# Mutating a nanobody against a Succinimonas STAS domain protein

The target is a STAS domain-containing protein from Succinimonas.

Target sequence: MDITITENDTHTLMAVSGRIDAITSPDLDAKFNEYHENARKKAAKLPVVLDLSQAEYISSAGLRSVLKMAKTCNAEKNRLLICGIQPLVYEVFRISGFVSILTIVNTREDALAML

Starting nanobody, numbered sequentially rather than by an antibody scheme: DVQLVESGGGSVQAGGSLRLSCAASGRSLSTFIVAWFRQAPGKEREFVVAILQDGDLTSYADSVKGRFTISVDNAKDTVYLQMNSLKPEDTAVYYCAAKDMGPYSDSNEYYWGLGTQVTVSS

Predicted structure:
């Protein structure tokens, strides 16, 4: 699993590739927590775009990490947009029952258009 | 490794109430998503409500918001669905389902109960 974080004037892009599972989800948690702490210190609450277009698998542990990210962003009144979810990965989100509390869009371009 | 037993189904007139129970055995549900799904004859199974207690998150289908309430009794490993202001379109078999969301879980599978029938007559 690889995670890239790109910050600019309008948003932070977190792009994830590979598998988000019990082995790798701690790395996702750590990257988000590091970003979140730095943003809090700067009082900069730019929207976060989580791009999952290259994430080919998510487990329950991975889904829990994403739900925690969403809860953290909501508590800080910061937007989290999730985009590019592959069909098999989307099924994990759908059957969880929590898609209605997430902002999920098809593409990165769609997410950026909502900013 | 988790068994789920639903109870509390039955017949009621429109506007009435029922309380469903989903009792778990084998493991604590504190790190699980526990959800209710329902399936009417000839229709696809649909999501009703879910709770992730560990994350303090709940999610309701729009069709049941304000009428249904999910709750948990951790001492009994039991999840409840209070269904108020029932309508004929709520008639279905209601299934309890649970998915382990613990930090060591790599499974995406739900454990399913056998279901309990709810019938709402006009």
């Amino acid at each position: 699993m690889d995670i890239t974080i790109t910050e600019n004037d309008t948003h932070t892009l977190m792009a994830v590739s590979g598998r988000i599972d019990a082995i790798t989800s701690p790395d996702l948690d750590a990257k988000f927590n590091e970003y979140h702490e730095n943003a809090r210190k700067k009082a900069a609450k730019l929207p976060v775009v989580l791009d999952l277009s290259q994430a080919e698998y998510i487990s329950s542990a991975g889904l829990r990490s994403v739900l925690k990210m969403a809860k953290t962003c909501n508590a800080e009144k910061n937007r989290l947009l999730i985009c590019g979810i592959q069909p098999l990965v989307y099924e994990v989100f759908r059957i969880s029952g929590f898609v209605s509390i997430l902002t999920i869009v098809n593409t990165r371009e769609d997410a950026l258009a909502m900013l | 490794d988790v068994q789920l037993v639903e109870s509390g189904g039955g017949s009621v007139q429109a506007g009435g109430s029922l309380r469903l129970s989903c009792a778990a055995s084998g493991r604590s549900l504190s790190t699980f998503i526990v959800a209710w799904f329902r399936q009417a004859p000839g229709k696809e199974r649909e999501f009703v409500v879910a709770i992730l207690q560990d994350g303090d998150l709940t999610s309701y289908a729009d069709s049941v918001k304000g009428r249904f309430t999910i709750s948990v009794d951790n001492a009994k490993d039991t999840v409840y669905l209070q269904m108020n202001s029932l309508k004929p379109e709520d008639t279905a078999v209601y299934y309890c389902a649970a998915k382990d969301m613990g930090p060591y879980s790599d499974s995406n599978e739900y454990y399913w109960g056998l279901g309990t029938q709810v019938t709402v007559s006009s």

All structures and changes in binding described here were predicted by computation, not measured.

Round 1. Asp54Ile was a predicted setback relative to the starting design. In the nanobody's CDR2 loop, Asp54 had formed a salt bridge with the target's Arg64. Isoleucine has no charge to offer an arginine, and the variant could not be placed reliably on the target. The charge pair probably helped anchor the loop, so Asp54 stayed.

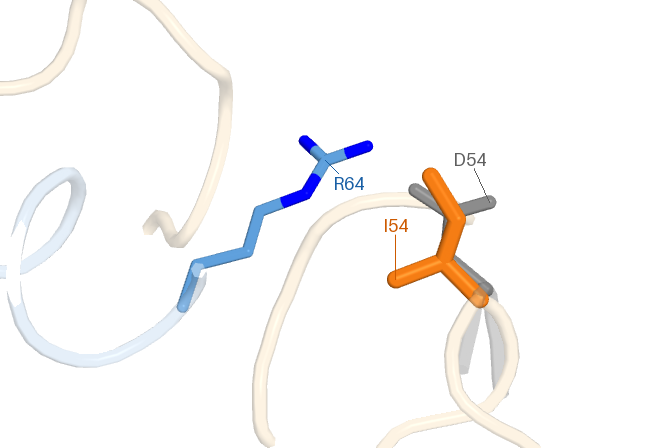
Asp54Ile beside Arg64, with the old side chain in gray, the new one in orange and target residues in blue. Each close-up shows one of several predicted models, with close polar atoms joined by dashes; a bond that most other predictions lack is treated as absent in the text.

Round 2. Ser59Asn was expected to leave the complex about as stable as before. This CDR2 serine hydrogen-bonded to the target's Ser100 and Gly97 backbone, and rested against its Phe98. Asparagine, also small and polar, did the same and reached the target's Ile101, while the binder's Asp56 gained a salt bridge to Lys71. The additions brought no clear benefit, and serine was kept.

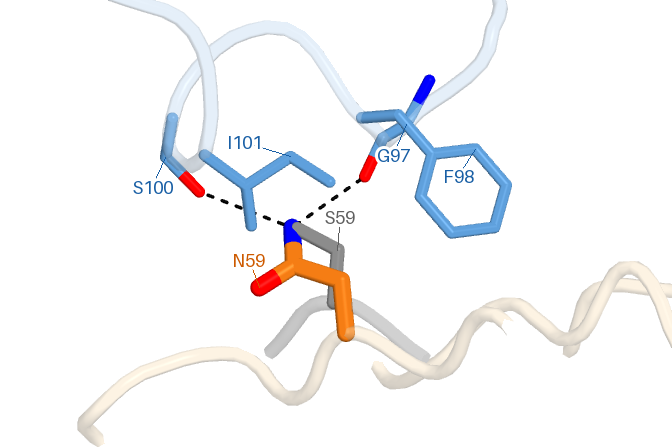
Ser59Asn with the target's Gly97, Phe98, Ser100 and Ile101.

Round 3. With Ile33Val/Leu52Asn/Tyr104Ile/Ser105Glu, predicted affinity fell far below that of the best design so far, and the set was dropped. Ile33 in CDR1 and Leu52 in CDR2 had both leaned on the target's Phe98. In CDR3, Tyr104 had grazed the target's Ala22, and Ser105 had shared a backbone hydrogen bond with its Ala61. No dependable pose emerged. Thinning the hydrophobic cover over Phe98 is one plausible cause among the four changes.

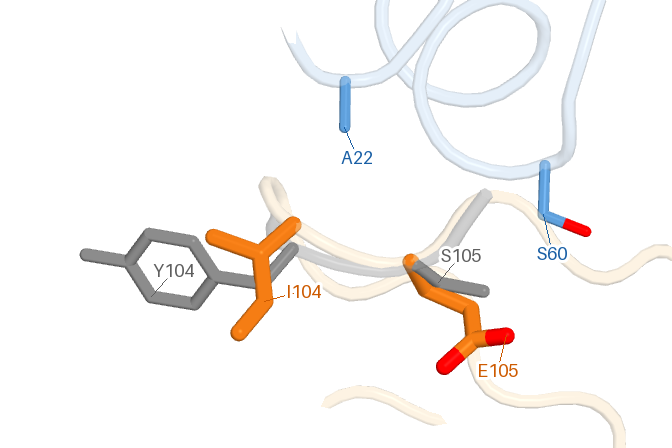
Ser105Glu and Tyr104Ile near the target's Ala22 and Ser60.

Round 4. Ile33Ala/Gln53Trp/Asp54Ser/Tyr110Lys made the modelled hold on the target much looser, with no trustworthy pose, and was discarded. Gln53 in CDR2 had lacked a steady contact, but the others all had partners on the target: Ile33 against Ser96 and Phe98, Asp54 with Arg64, and CDR3's Tyr110 against Ile95. Giving up hydrophobic bulk and a salt bridge together may have removed too much support.

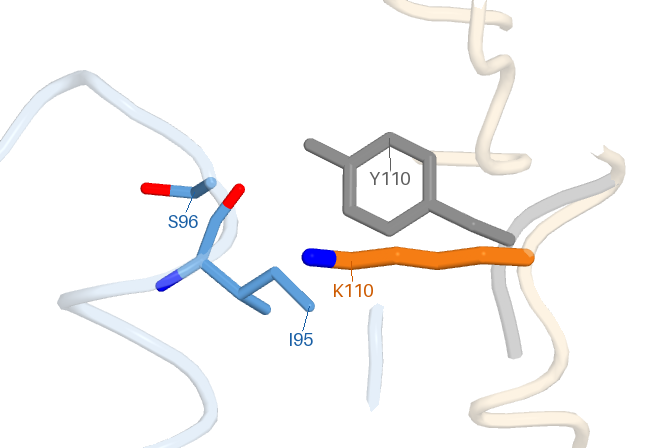
Tyr110Lys near the target's Ile95 and Ser96, with the variant laid onto the earlier design's pose.

Round 5. Lys99Met was a predicted improvement and became the best design so far. The CDR3 lysine had only brushed the target's Ser60, Leu63, Val92, Ile95 and Ser96. Methionine settled against Ser60 and Ile95, probably because a long, uncharged side chain suited this largely hydrophobic patch. Elsewhere, the binder's Leu52 reached the target's Leu67, and its Ser105 gained a hydrogen bond to Ser60.

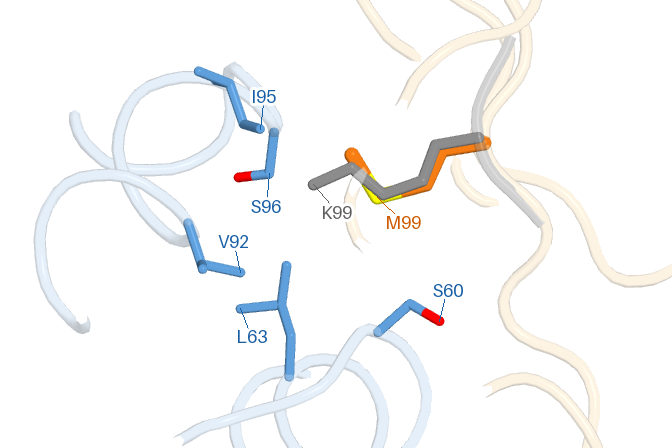
Lys99Met among the target's Ser60, Leu63, Val92, Ile95 and Ser96.

Round 6. Leu57Tyr/Ser107Gly/Tyr110Arg was expected to weaken the complex greatly and was not kept. The binder's Leu57, in CDR2, had nestled among the target's Leu67, Lys71, Phe98 and Ile101, whereas the larger tyrosine lay against Asn74. Gly107 in CDR3 lost serine's backbone hydrogen bond to the target's Ser60, and Arg110 traded tyrosine's contacts at Ile95 for packing on Ser96 and Phe98. The binder's Leu52 also left Leu67 and Phe98, suggesting a broad disruption of the hydrophobic contacts.

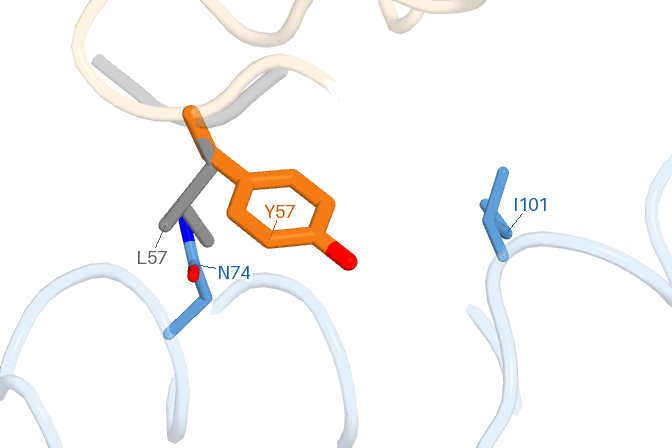
Leu57Tyr with the target's Asn74 and Ile101, with the old binder laid onto the new pose.

Round 7. Gly55Glu/Leu57Lys/Thr58Leu, all in CDR2, lowered predicted affinity and was set aside. Glu55 formed a salt bridge with the target's Arg64 but lost glycine's backbone hydrogen bond to Lys71. Lys57 kept much of leucine's packing, though both it and Leu52 lost the target's Leu67. Position 58 remained peripheral. A positive charge beside the target's Lys71 and hydrophobic residues may have outweighed the new charge pairs, which included the binder's Asp56 with Lys71.

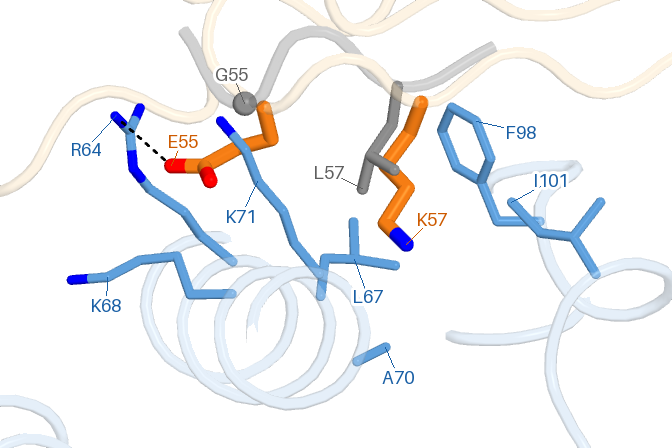
Leu57Lys and Gly55Glu with target residues including Arg64, Leu67, Lys71 and Phe98.

Round 8. Asp54Glu/Gly55Ser/Asp106Lys tightened the modelled hold and became the best design so far. The longer Glu54 kept the salt bridge to the target's Arg64 and also lay against that side chain, while Ser55 preserved the backbone bond to Lys71. In CDR3, Asp106 had hydrogen-bonded to the target's Ala22 and Ser59 but sat close to the like-charged Asp21. Lysine made no lasting contact, so any benefit there may have come from relieving repulsion.

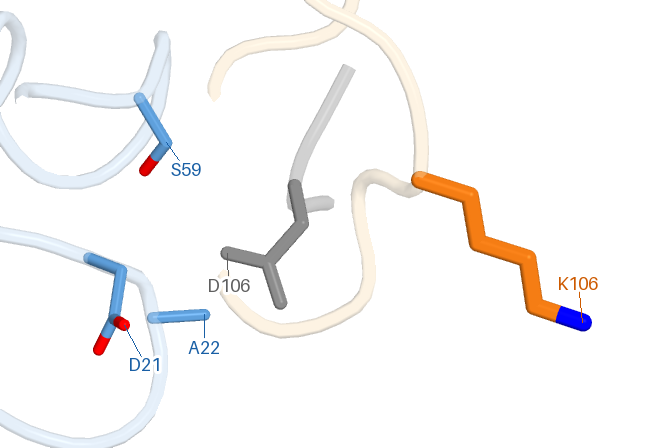
Asp106Lys near the target's Asp21, Ala22 and Ser59.

Round 9. Met99Thr was a large predicted setback, so methionine stayed. Threonine hydrogen-bonded to the target's Ser60 but gave up the packing against Ser60 and Ile95. The binder's Asp100 and Ser105 each lost a hydrogen bond to Ser60, and Ile33 slipped off Ser96. A short polar residue apparently could not fill the space that methionine had occupied.

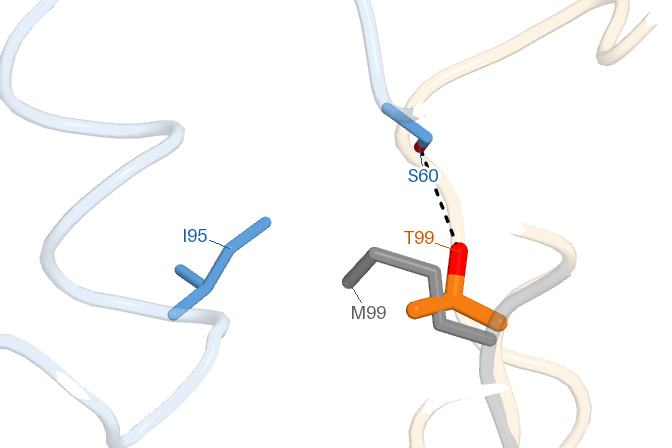
Met99Thr beside the target's Ser60 and Ile95.

Round 10. Ser55Leu/Met99Phe/Met101Leu/Ser107Lys was expected to leave binding roughly unchanged and was not adopted. Leu55 added packing on the target's Leu67 and Lys68, and Phe99 extended to Leu63. However, Leu101 in CDR3 lost methionine's contact with Leu63, Lys107 lost the backbone bond to Ser60, and some CDR2 packing disappeared. Gains and losses may have cancelled, but a large hydrophobic residue at 99 again seemed acceptable.

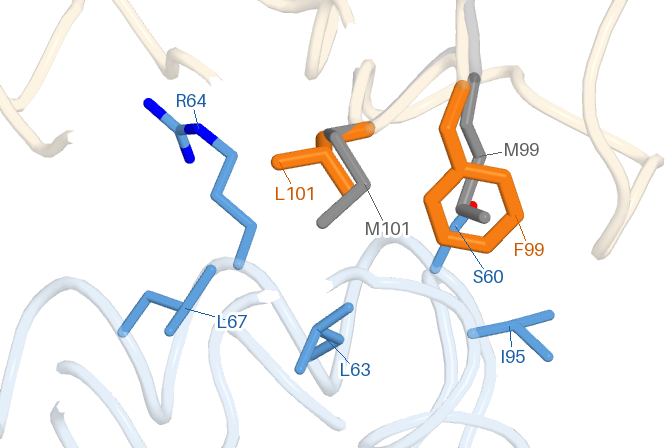
Met101Leu and Met99Phe with the target's Ser60, Leu63, Arg64, Leu67 and Ile95.

Round 11. Thr31Asp/Ser55Ala/Ser59Asn reduced predicted affinity relative to the best design so far and was dropped. Asp31 in CDR1 lost threonine's faint touch on the target's Arg64. Ala55 met Lys68 but no longer bonded to Lys71, although the binder's Asp56 now did, and Glu54 gained a salt bridge to Lys68. Asn59 behaved as in round 2, where it had been neutral. These contacts did not clearly explain the decline.

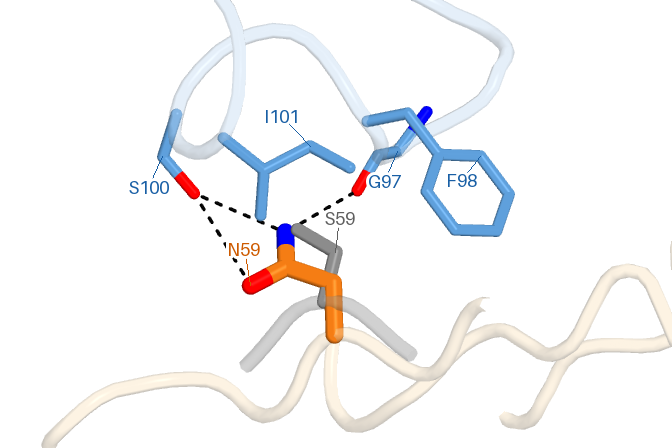
Ser59Asn alongside the target's Gly97, Phe98, Ser100 and Ile101.

Round 12. Leu52Ile/Asp56Gln/Gly102Arg greatly loosened the modelled hold, leaving no credible pose, and was rejected. Leu52 had spanned the target's Leu67 and Phe98, while Asp56 had only skimmed Lys71. Gly102 in CDR3 had sat near the target's Ala61 and Arg64, where an arginine could bring both crowding and repulsion. Isoleucine's different branching might also have fitted poorly, but the effects could not be separated.

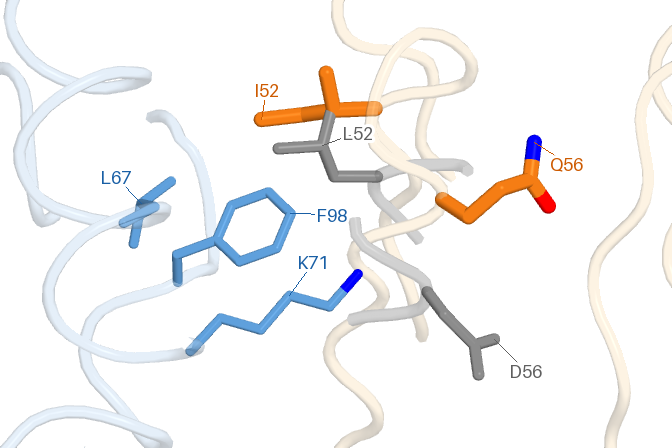
Leu52Ile and Asp56Gln near the target's Leu67, Lys71 and Phe98.

Round 13. Ala50Ile/Ser55Arg/Asp100Asn was a large predicted setback and went no further. The nanobody adopted a different pose. Position 50 in CDR2 moved from the target's Phe98 to Glu91, position 55 from Lys71 to Ser96, and position 100 in CDR3 from Ser60 to Tyr57. Extra bulk against Phe98, or an arginine facing the target's lysines, could have disfavored the earlier arrangement.

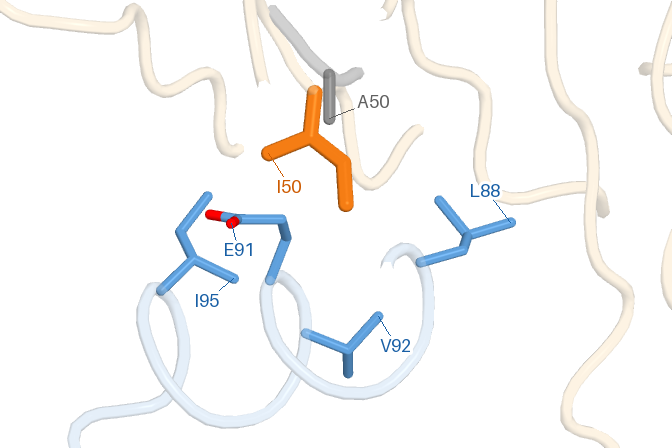
Ala50Ile with the target's Leu88, Glu91, Val92 and Ile95, with the old binder laid onto the new pose.

Round 14. Asn108Gln was expected to weaken the complex sharply, so asparagine stayed. This CDR3 residue had hydrogen-bonded to the target's backbone at Ile58 and Ser60 and packed against its Ser59. Glutamine made only glancing contact with the target's Tyr57, Ile58 and Val92, and the binder's Ser105 lost a bond to Ser60. In this version of the loop, the extra carbon seemed to carry the amide out of position.

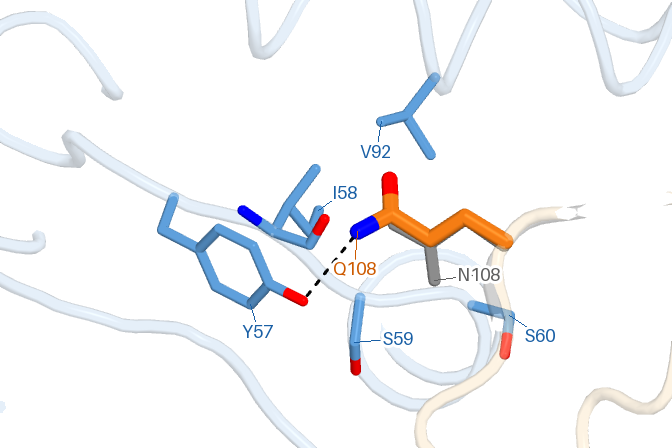
Asn108Gln with the target's Tyr57, Ile58, Ser59, Ser60 and Val92.

Round 15. Lys106Asp, a reversion, lowered predicted affinity, and lysine was retained. Aspartate hydrogen-bonded to the target's Ala22 and Tyr57, where lysine had found no partner, but it again sat near Asp21. The binder's Asn108 also lost its bond to the Ser60 backbone. This suggested that Lys106 had contributed in round 8, perhaps by avoiding repulsion that, in this setting, cost more than the hydrogen bonds returned.

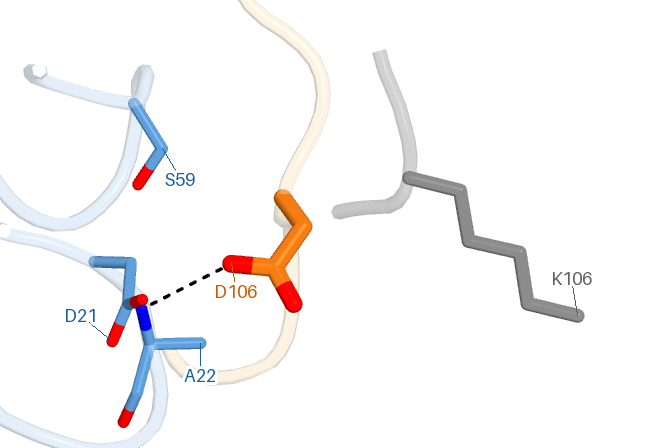
Lys106Asp near the target's Asp21, Ala22 and Ser59.

Round 16. Ser30Arg/Ile33Ala/Glu54Ser/Asp56Gly loosened the modelled hold and was not carried forward. Position 30 in CDR1 had no steady contact either way, and Gly56 lost aspartate's light touch on the target's Lys71. Ala33 hardly reached Phe98, Ser54 could not form the salt bridge to Arg64, and the binder's Tyr110 shifted from Ile95 to Ser96. As in round 4, shrinking positions 33 and 54 probably removed useful support.

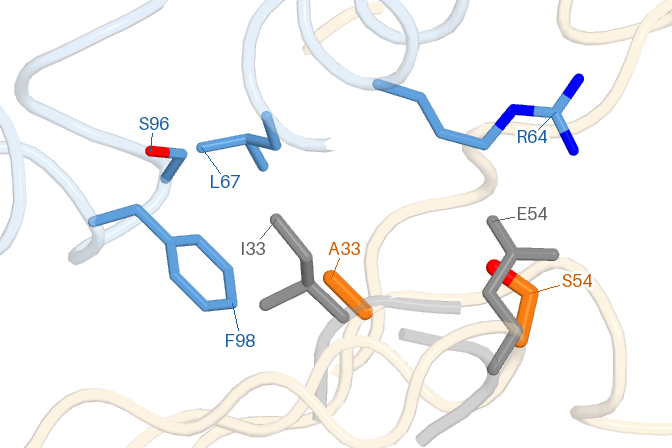
Ile33Ala and Glu54Ser with the target's Arg64, Leu67, Ser96 and Phe98.

Round 17. Ser30Arg/Ser55Leu/Lys106Asp/Asn108Gln was a predicted improvement and was kept, although Lys106Asp and Asn108Gln had each fared worse alone. Arg30 made no steady contact. Leu55 packed on the target's Leu67 and Lys68 while keeping the backbone bond to Lys71. Asp106, still near Asp21, packed against and hydrogen-bonded to the target's Ala22 and Ser59. Gln108 now rested on the target's Tyr57 and Val92 and bonded to the Ile58 backbone. The binder's Ser105 and Ser107 gained backbone bonds around the target's Ser60 and Ala61, though some CDR2 packing was lost. CDR3 may have settled differently with both mutations present, but no single change could be credited.

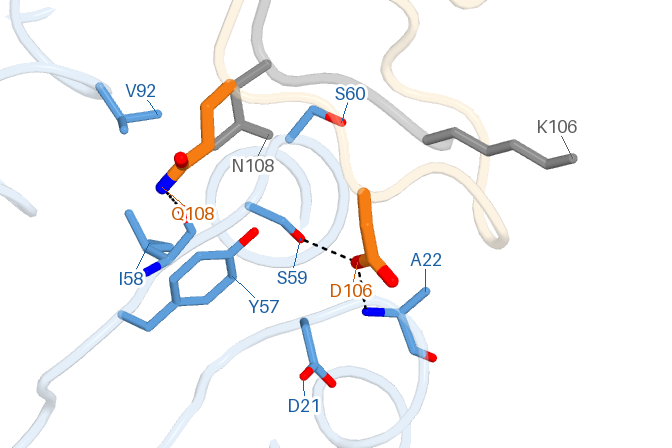
Asn108Gln and Lys106Asp with target residues including Asp21, Ala22, Tyr57, Ile58, Ser59 and Val92.

The round 17 design was the best overall, with a confidently modelled interface and far better predicted binding than the start. Its net changes were Ser30Arg/Asp54Glu/Gly55Leu/Lys99Met/Asn108Gln.

Final sequence: DVQLVESGGGSVQAGGSLRLSCAASGRSLRTFIVAWFRQAPGKEREFVVAILQELDLTSYADSVKGRFTISVDNAKDTVYLQMNSLKPEDTAVYYCAAMDMGPYSDSQEYYWGLGTQVTVSS

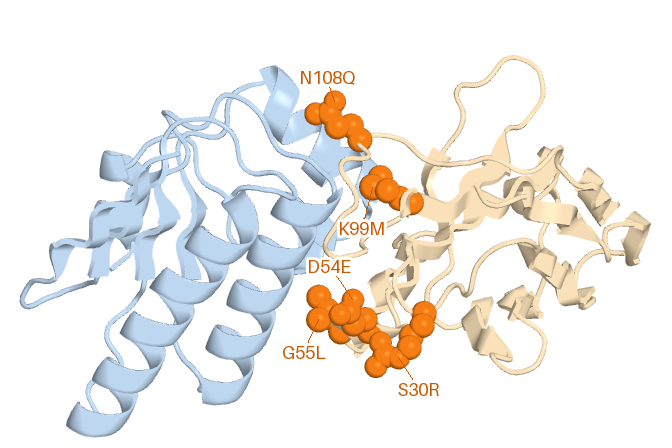
The whole final complex, with the target in pale blue, the binder in pale orange and side chains that differ from the start as orange spheres.

For this target, the predictions favor a close hydrophobic fit around its Phe98 and Leu67, supplied by the binder's Ile33, Ala50, Leu52, Leu55 and Leu57. They favor a small polar residue at binder position 59, facing the target's Gly97 and Ser100, and an acidic one at 54 to pair with Arg64. The clearest single gain came at binder position 99, where a large, uncharged side chain could cover the target's Ser60 and Ile95. Beside it, the best design kept Met101 against the target's Leu63 and Arg64, and Tyr110 against Ile95.

Around the target's Ser60, the predictions favor hydrogen bonds from binder positions 100 and 105 to 108, many involving the backbone. Positions 106 and 108 are best chosen together: lysine with asparagine did well, as did aspartate with glutamine in the final combination, while changing either alone did worse.

The predictions argue against losing the acid at binder position 54 or placing a short polar or charged residue at 99. More tentatively, since these changes came in groups, they discourage shrinking Ile33, replacing Leu52, Leu57 or Tyr110, and adding positive charge near the target's Arg64, Lys68 and Lys71.